Antibody Fv design against a Phytoactinopolyspora molybdenum ABC transporter substrate-binding protein

The target is a molybdenum ABC transporter substrate-binding protein from Phytoactinopolyspora, and the sequence used may be a single domain of it. The site combines a hydrophobic helical surface with neighboring loops rich in acidic residues. All structures here are computer models, and the binding outcomes are predictions drawn from them rather than measurements.

Target sequence: MTRMTRFTALAAAVAIALPLASCGGDADYCDTVQDVMDEYQGFGVDDPADSDGINELASSIEDIADAAPDDIESDWRVTADALRTLADMDDPEVLDPETQQQFEEAQPSFDNISQHVMDECDIDLA

Starting Fv: VH: EVQLVESGGGLVQPGGSLRLSCAASGFIFLLLSMSWVRQAPGKGLEWVANIDPGGGDTYYLDSLKGRFTISRDNAKNSLYLQMNSLRAEDTAVYYCARHKGIFSSALDPWGQGTLVTVSS VL: DIQMTQSPSSLSASVGDRVTITCRASQGINRLLAWYQQKPGKAPKLLLYAADILASGVPSRFSGSGSGTDFTLTISSLQPEDFATYYCQQGYSGKYTFGQGTKVEIK

Predicted structure:
């Protein structure tokens, strides 16, 4: 199971090192994730999206990255960058291969985000 | 309005092949994963395959690996299912379905379906 | 694979009744469960996702609950348009599975 291997990378060296890090930042992070999820109903763009709509979602994801703990921040920024690249295409009817490859390469970040948000915030993005 | 329209179904003999297509509109196709789900006459829903937005990762019902190939052409806003070595038990309505969001495993919306009949 | 078992397979009910359908996963799936409604000759329609979040446009008489392995779909006051077949779907693994369906019929 592909998702299993990513989730089990969460391996359990769980132990004891309680919760130094995430003071206040975690509350802001989880609140920001919830706000974006509510606005975009699972991080989708259901209306006919144009580059403005994609850039708005990317900006909201960047807000999440700004609040995010260090261990997941880059995954959120990869996601936002992929959206920014999509929004910047000159001709939306001529998909360039670099944009497609960027989304392909972002998939591990999407998976990491889903697991991390569940673990950290008890929020199912799915 | 988001629309998914399947085509390519029909009657085929056992051992034959068919290629299903799904034309997508009303959303940014590259943004979201896509799935195929099938339903045999009078039976329940069975997930067949899904494909990531960039097309790099594909996932299949185990019993269909090697016979079915999911693919997408993001420049044409189209999803495909190549079905080879067809068997009677593959007879079903095949639905194209969109994942609800970037992270979502929920499917919304679904197309109207295309019927595949595998019969001698 | 994660097996999804629905109960009951079918039920008969009257307009205004409270209807409850259950879905059980063969292993924990957190809250990664969706519910679908299907009317004869039509494609399925998403009702709920993440166990208890209503999809856009779905009436509030539909509600969901559960986490882990045991999940419930409730229709608080059945309406004529709710006679349909209902399916649950797990999204925890990359290989999704559906329950076998529950047919809700008019009594």
């Amino acid at each position: 199971m592909t998702r299993m291997t990513r989730f089990t990378a969460l391996a359990a060296a769980v132990a004891i090192a309680l919760p130094l890090a995430s003071c206040g930042g975690d509350a802001d992070y989880c609140d920001t994730v919830q706000d974006v999820m509510d606005e975009y109903q699972g991080f989708g763009v259901d209306d006919p999206a144009d580059s403005d709509g994609i850039n708005e979602l990317a900006s909201s994801i960047e807000d999440i990255a700004d609040a995010a703990p260090d261990d997941i921040e880059s995954d959120w920024r990869v996601t936002a960058d992929a959206l920014r690249t999509l929004a910047d295409m000159d001709d939306p009817e001529v998909l360039d291969p670099e944009t497609q490859q960027q989304f392909e390469e972002a998939q591990p970040s999407f998976d990491n985000i889903s697991q991390h948000v569940m673990d950290e915030c008890d929020i199912d993005l799915a | 309005e988001v629309q998914l329209v399947e085509s390519g179904g029909g009657l085929v003999q056992p051992g034959g092949s068919l290629r299903l297509s799904c034309a997508a509109s009303g959303f940014i196709f590259l943004l979201l994963s896509m799935s195929w789900v099938r339903q045999a006459p009078g039976k329940g829903l069975e997930w067949v395959a899904n494909i990531d937005p960039g097309g790099g990762d594909t996932y299949y019902l185990d019993s269909l690996k090697g016979r079915f190939t999911i693919s997408r052409d993001n420049a044409k806003n189209s999803l495909y299912l190549q079905m080879n070595s067809l068997r009677a038990e593959d007879t079903a309505v095949y639905y194209c379905a969109r994942h609800k969001g970037i992270f979502s495993s929920a499917l919304d919306p679904w197309g109207q379906g295309t019927l595949v009949t595998v019969s001698s | 694979d994660i097996q999804m078992t629905q109960s009951p397979s079918s039920l008969s009910a009257s307009v205004g009744d409270r209807v409850t359908i259950t879905c059980r996963a063969s292993q924990g799936i957190n809250r990664l469960l969706a519910w679908y409604q299907q009317k004869p000759g039509k494609a399925p329609k998403l009702l709920l996702y993440a166990a208890d979040i209503l999809a856009s446009g779905v009436p509030s008489r539909f509600s969901g609950s559960g986490s882990g392995t045991d999940f419930t779909l409730t229709i608080s006051s059945l309406q004529p348009e709710d006679f349909a077949t209902y399916y649950c779907q797990q999204g925890y693994s990359g290989k999704y599975t559906f329950g076998q369906g529950t047919k809700v019929e008019i009594k």

Numbering runs sequentially along each chain and follows no antibody scheme. Binder residues are marked heavy or light, and all other residues belong to the target. At the start, the heavy-chain loops cover target residues including F43, L83, L86, F103 and F110, while CDR-L1 lies near the target's C-terminus. Each design adds one mutation to the working design, the best so far, which is initially the starting Fv.

Design 1. F to L at position 103 of the heavy chain yields a binder predicted to grip the target far less firmly than the working design. Heavy F103, in CDR-H3, lies against the target's F43, W76, F110, I113 and L125. With leucine the model finds no reliable way to seat the binder, so there are no new contacts to compare. Leucine is still hydrophobic, which suggests that this aromatic-rich pocket needs the size and flat face of the ring. Phenylalanine stays.

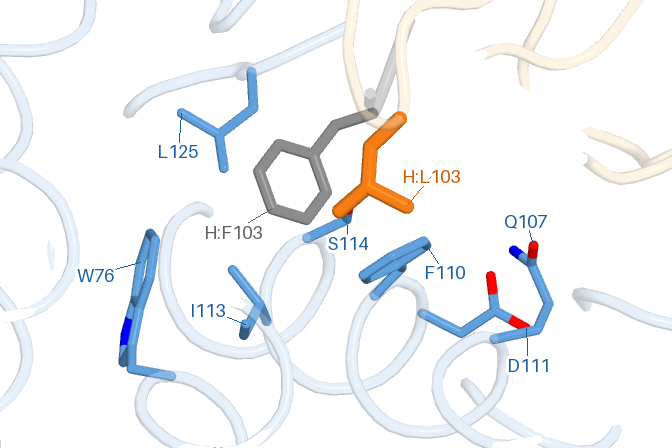
Heavy F103L, overlaid on the earlier design's pose near target W76, F110, I113 and L125, with the old side chain gray, the new one orange and target residues blue. Dashes in these pictures mark polar contacts in a single prediction; the text follows the consensus of the predictions, so the two can differ.

Design 2. L to V at position 32 of the light chain probably makes a better binder, according to the prediction. Both side chains sit in CDR-L1 against the target's C-terminal D124 and A126. Elsewhere, heavy K100 gains contact with target Q41. The shorter valine may let the Fv settle closer, although the unchanged local partners leave the reason uncertain. The mutation joins the working design.

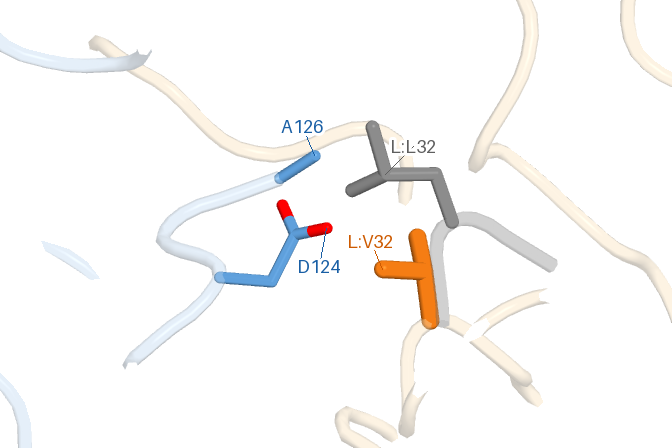
Light L32V beside target D124 and A126.

Design 3. S to L at position 105 of the heavy chain: a much worse binder in the model. This CDR-H3 serine rests on target A126, and leucine touches the same residue without finding another partner. The contacts alone do not explain so large a drop. The extra bulk may crowd the target's C-terminus or disturb the shape of CDR-H3. Serine is kept.

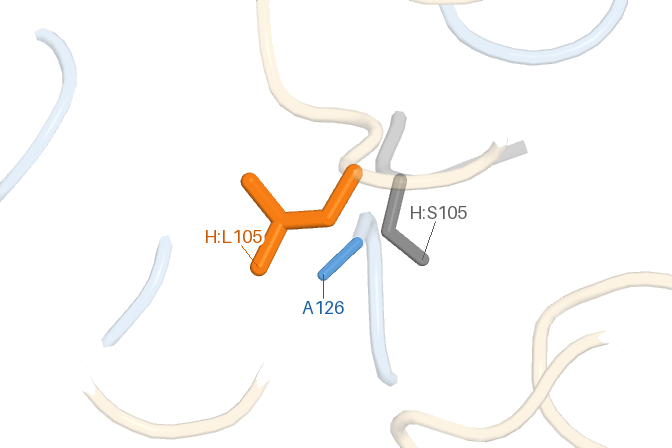
Heavy S105L next to target A126.

Design 4. Y to L at position 49 of the light chain, placed in the working design, shifts predicted binding favorably. The tyrosine, a framework residue just before CDR-L2, only grazes target Q41, whereas leucine packs against it. Heavy R98 switches its salt bridge from target D46 to D47, heavy V2 also meets D47, and light N30 reaches D124. Heavy I102 stops packing against target F43. A compact, branched side chain seems to fit Q41 better than the ring does, though the wider rearrangement may contribute. Leucine is carried forward alongside light V32.

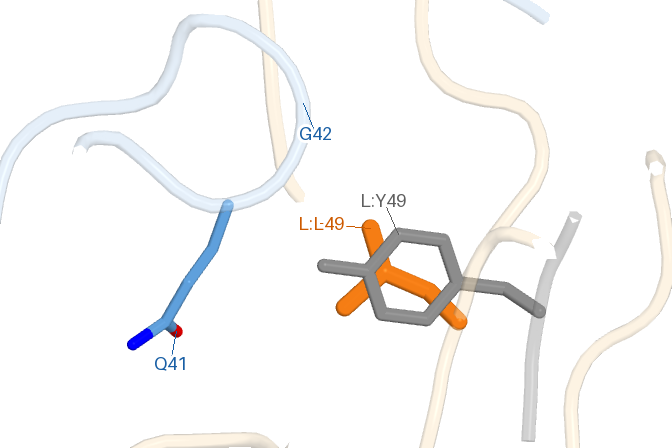
Light Y49L with target Q41 and G42.

Design 5. For K to N at position 100 of the heavy chain, the computed result is weaker binding. The CDR-H3 lysine both hydrogen-bonds to target Q41 and lies along it, while asparagine just brushes Q41 and G44. Light S56 also loses a hydrogen bond to Q41, and heavy V2 and R98 let go of D47. Asparagine can form hydrogen bonds but is probably too short here, and it gives up a positive charge beside an acidic loop. The working design retains lysine.

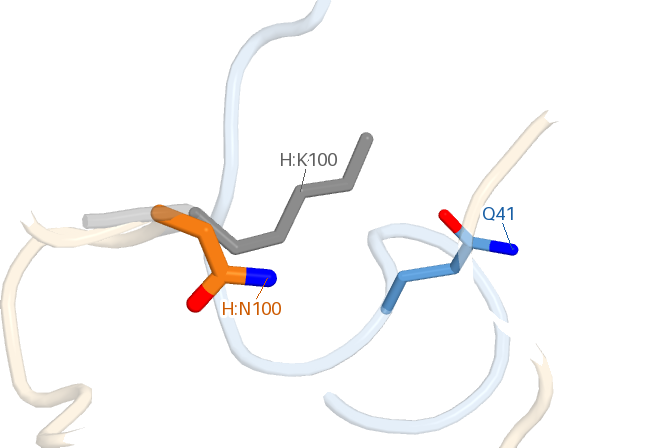
Heavy K100N at target Q41.

Design 6. L to P at position 49 of the light chain gives a binder expected to hold the target less firmly. Proline scarcely reaches target Q41, and the contacts of heavy V2 and R98 with D47 and of light N30 with D124 disappear. New contacts do not compensate: heavy F27 meets target P48, and heavy I102 packs against F43 and forms a backbone hydrogen bond with G42. Tyrosine and proline both make poor contact with Q41 and both trail leucine, so fit against that residue probably matters more than size alone. Leucine remains.

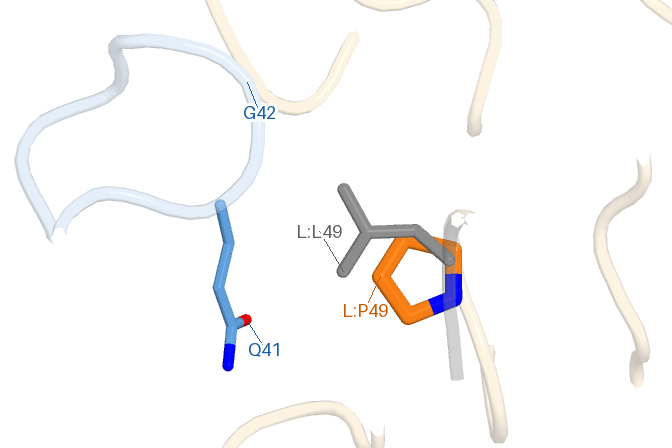
Light L49P with target Q41 and G42.

Design 7. R to L at position 98 of the heavy chain is probably a neutral change, going by the model. The arginine, at the base of CDR-H3, forms a salt bridge with target D47, while leucine makes no lasting contact. The binder shifts, so that heavy V2 leaves D47, heavy F27 meets L86 and P92, and heavy I28 meets P48. The new hydrophobic packing may offset the lost charge pair, or the bridge may be worth little to begin with. With no gain, the mutation is not adopted.

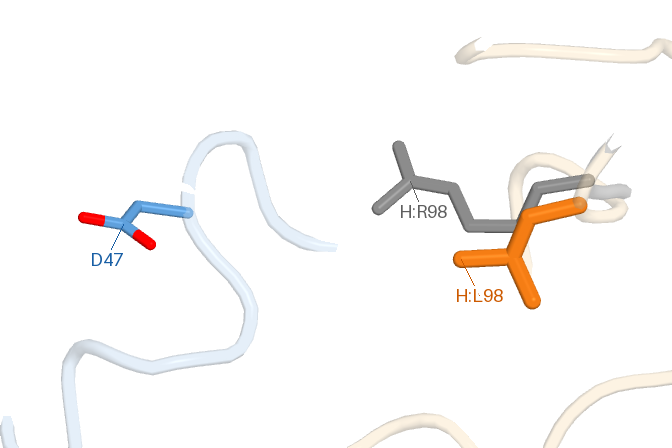
Heavy R98L near target D47.

Design 8. L to M at position 30 of the heavy chain: essentially no change in predicted binding. In CDR-H1, leucine lies against the target's L95, Q100 and F103. Methionine keeps L95 and Q100 and trades F103 for L86 and T99. This patch appears to accept either hydrophobic side chain, as the two are similar in size. The working design keeps leucine.

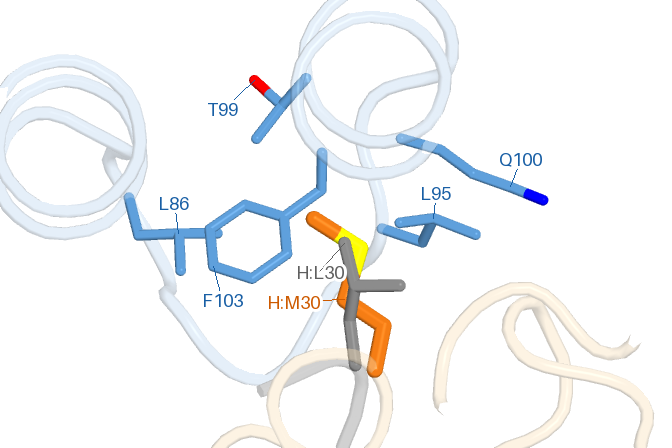
Heavy L30M among target L86, L95, T99, Q100 and F103.

Design 9. G in place of L at position 30 of the heavy chain moves predicted binding in an unfavorable direction. Of leucine's partners, glycine retains only a faint touch on target L95. The binder repositions, bringing heavy I28 onto target P48, E93 and L95. Heavy V2 and R98 lose D47, and heavy I102 loses its backbone hydrogen bond to F43. Given that methionine is tolerated, the position seems to need nonpolar bulk to fill the patch and steady the pose. Glycine is dropped.

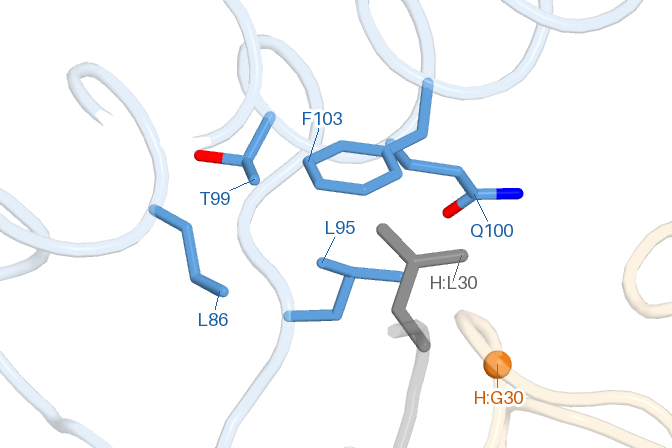
Heavy L30G among target L86, L95, T99, Q100 and F103.

Design 10. For G to S at position 94 of the light chain, computed binding is about the same. Neither residue at this CDR-L3 position makes a consistent contact with the target, so the added hydroxyl presumably has nothing to engage. The working design is unchanged.

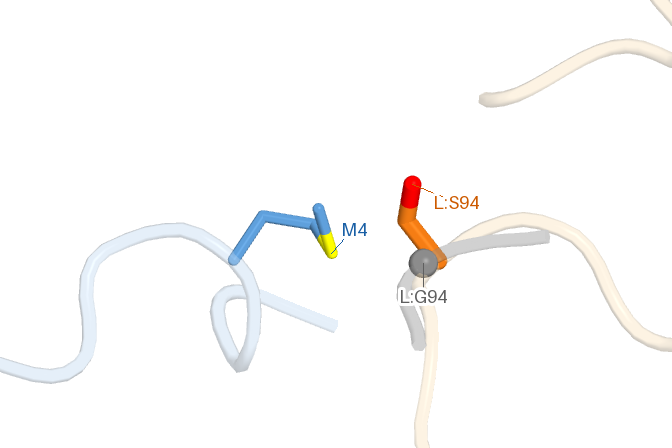
Light G94S with target M4.

Design 11. S to Q at position 56 of the light chain yields a binder predicted to grip about as firmly as the working design. The CDR-L2 serine hydrogen-bonds to target Q41 through both its backbone and its side chain. Glutamine preserves the backbone bond, but its side chain instead lies on D46 and bonds to the backbone of D47. Heavy P53 also gains packing on target F103. The exchange of polar contacts looks roughly even, and serine stays.

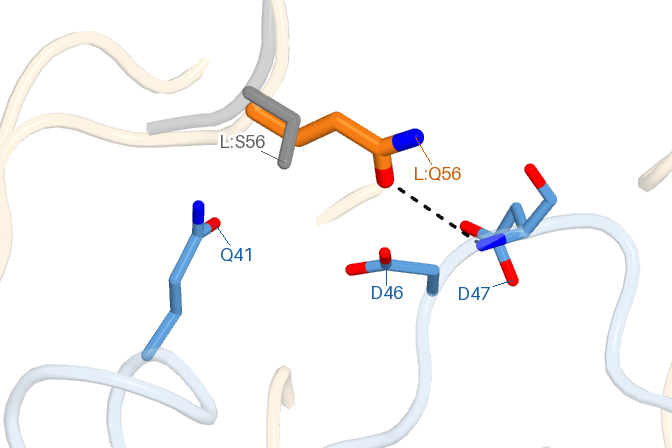
Light S56Q with target Q41, D46 and D47.

Design 12. S to V at position 93 of the light chain is likely neutral in the prediction. This CDR-L3 position has no stable hold on the target with either side chain. A more hydrophobic residue is unlikely to help without a surface to bury against. The mutation is not kept.

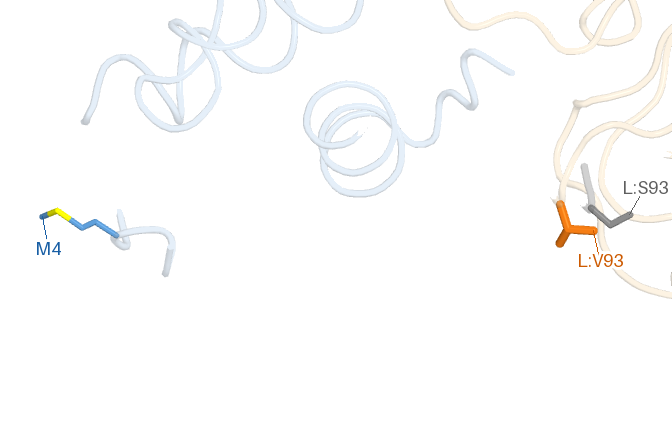
Light S93V with target M4.

Design 13. P to Y at position 53 of the heavy chain: little or no change in modeled binding. The CDR-H2 proline only skims the helix bearing target F103 and Q107, while tyrosine packs against both. The pose moves, with heavy V2 and R98 releasing D47, heavy K100 forming a salt bridge with D46, and light S56 hydrogen-bonding to D46. The gains and losses may cancel, so fuller local packing need not improve the whole interface. Proline is retained.

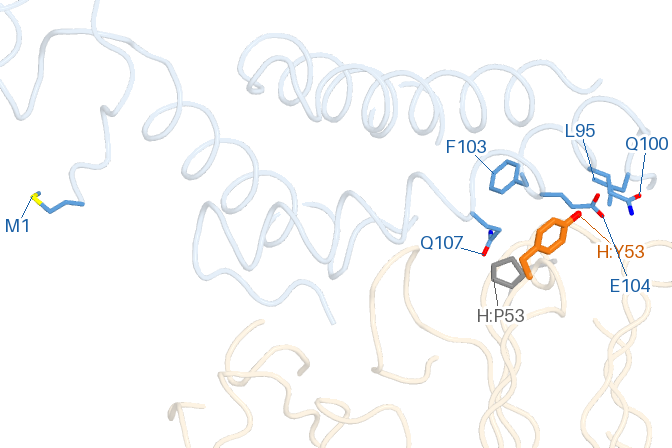
Heavy P53Y near target Q100, F103, E104 and Q107.

Design 14. L to W at position 31 of the heavy chain, added to the working design, shifts predicted binding unfavorably. The CDR-H1 leucine contacts target L86 and F103. Tryptophan keeps F103 but exchanges L86 for L83, which heavy I102 no longer reaches. Heavy V2 and R98 lose D47, while heavy P53 gains Q107, heavy K100 pairs with D46, and the backbone of light L54 bonds to Q41. The large indole probably competes with heavy I102 for room on the hydrophobic surface. Leucine stays in place.

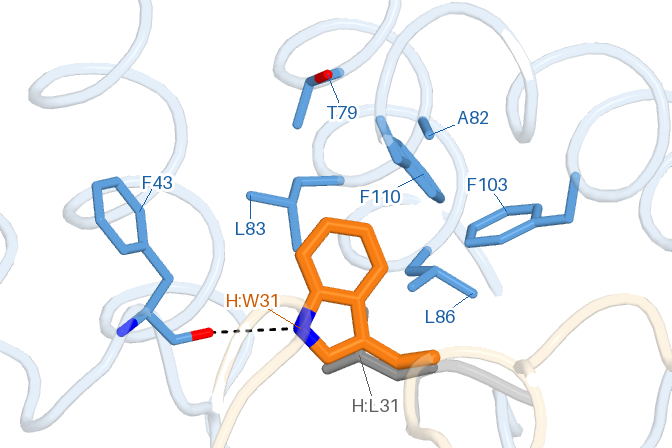
Heavy L31W among target F43, L83, L86, F103 and F110.

Design 15. Computed binding for Y to F at position 92 of the light chain is nearly unaltered. The CDR-L3 tyrosine has only glancing contact with the target's R6, F7 and D124, and phenylalanine only with D124. The hydroxyl appears to contribute little at this edge of the site. The working design keeps tyrosine.

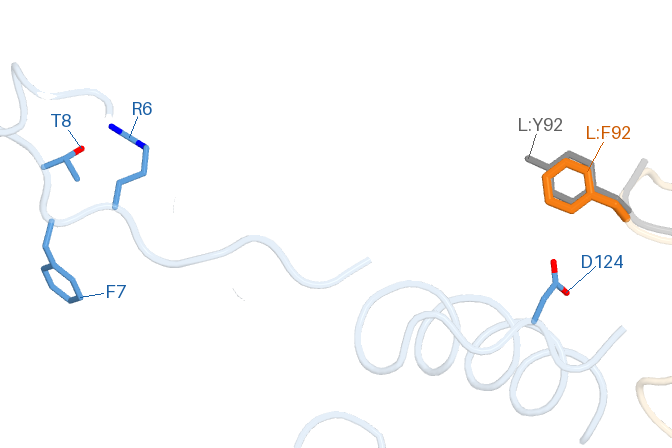
Light Y92F near target R6, F7 and D124.

Design 16. S to Y at position 56 of the light chain produces a binder expected to hold the target about as firmly as before. The backbone hydrogen bond to target Q41 survives, but the side-chain bond does not. Heavy P53 gains target F103, and heavy R98 loses its bridge to D47. Serine, glutamine and tyrosine all share the backbone bond, which may explain why the side chain matters so little. Serine is left in place.

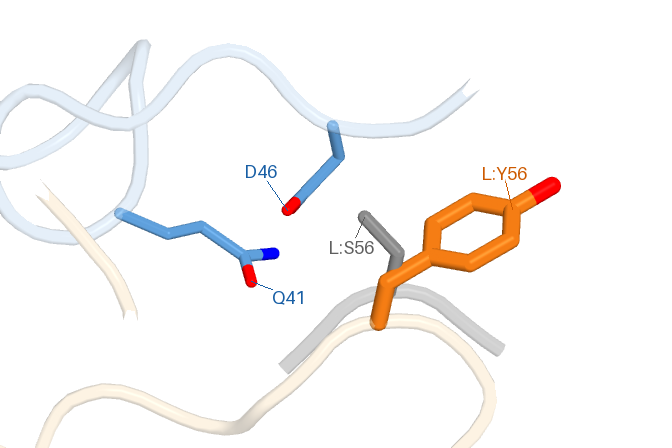
Light S56Y with target Q41 and D46.

The best design overall is design 4, which carries two light-chain mutations, L to V at position 32 and Y to L at position 49. It is predicted to bind far better than the starting Fv, and its interface is modeled with confidence.

Final Fv: VH: EVQLVESGGGLVQPGGSLRLSCAASGFIFLLLSMSWVRQAPGKGLEWVANIDPGGGDTYYLDSLKGRFTISRDNAKNSLYLQMNSLRAEDTAVYYCARHKGIFSSALDPWGQGTLVTVSS VL: DIQMTQSPSSLSASVGDRVTITCRASQGINRVLAWYQQKPGKAPKLLLLAADILASGVPSRFSGSGSGTDFTLTISSLQPEDFATYYCQQGYSGKYTFGQGTKVEIK

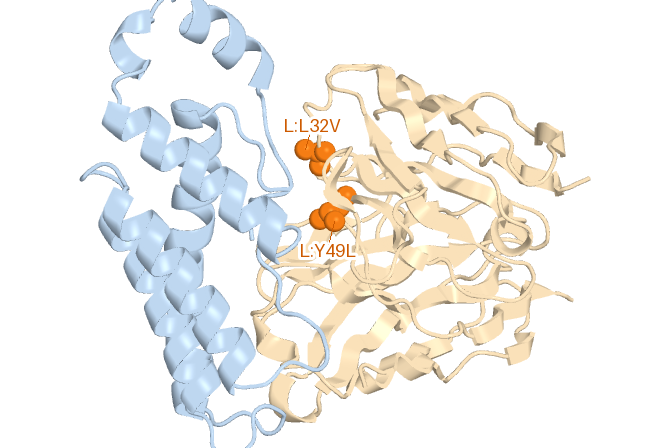
The whole final complex, with the target pale blue, the binder pale orange and the side chains that differ from the start as orange spheres.

Against this target, the predictions favor an aromatic ring at heavy 103, set among the target's F43, F110, I113 and L125. Next to it, heavy I102 covers L83 and F110 and bonds to the backbone of F43, though no mutation tests it directly. The patch around target L86, L95 and F103 suits medium-sized hydrophobic side chains: leucine or methionine at heavy 30, and leucine at heavy 31. Target Q41 is best met by leucine at light 49 and a long hydrogen-bond donor such as lysine at heavy 100. At the target's C-terminus, the models prefer the smaller residues tried, valine at light 32 and serine at heavy 105.

The predictions argue against leucine at heavy 103 or 105, glycine at heavy 30, tryptophan at heavy 31, asparagine at heavy 100, and proline or tyrosine at light 49. The salt bridge from heavy R98 to target D47 appears dispensable, since it vanishes in neutral designs as well as weaker ones. Heavy 53, light 56 and light 92 to 94 tolerate the mutations tried but show no predicted gain from them.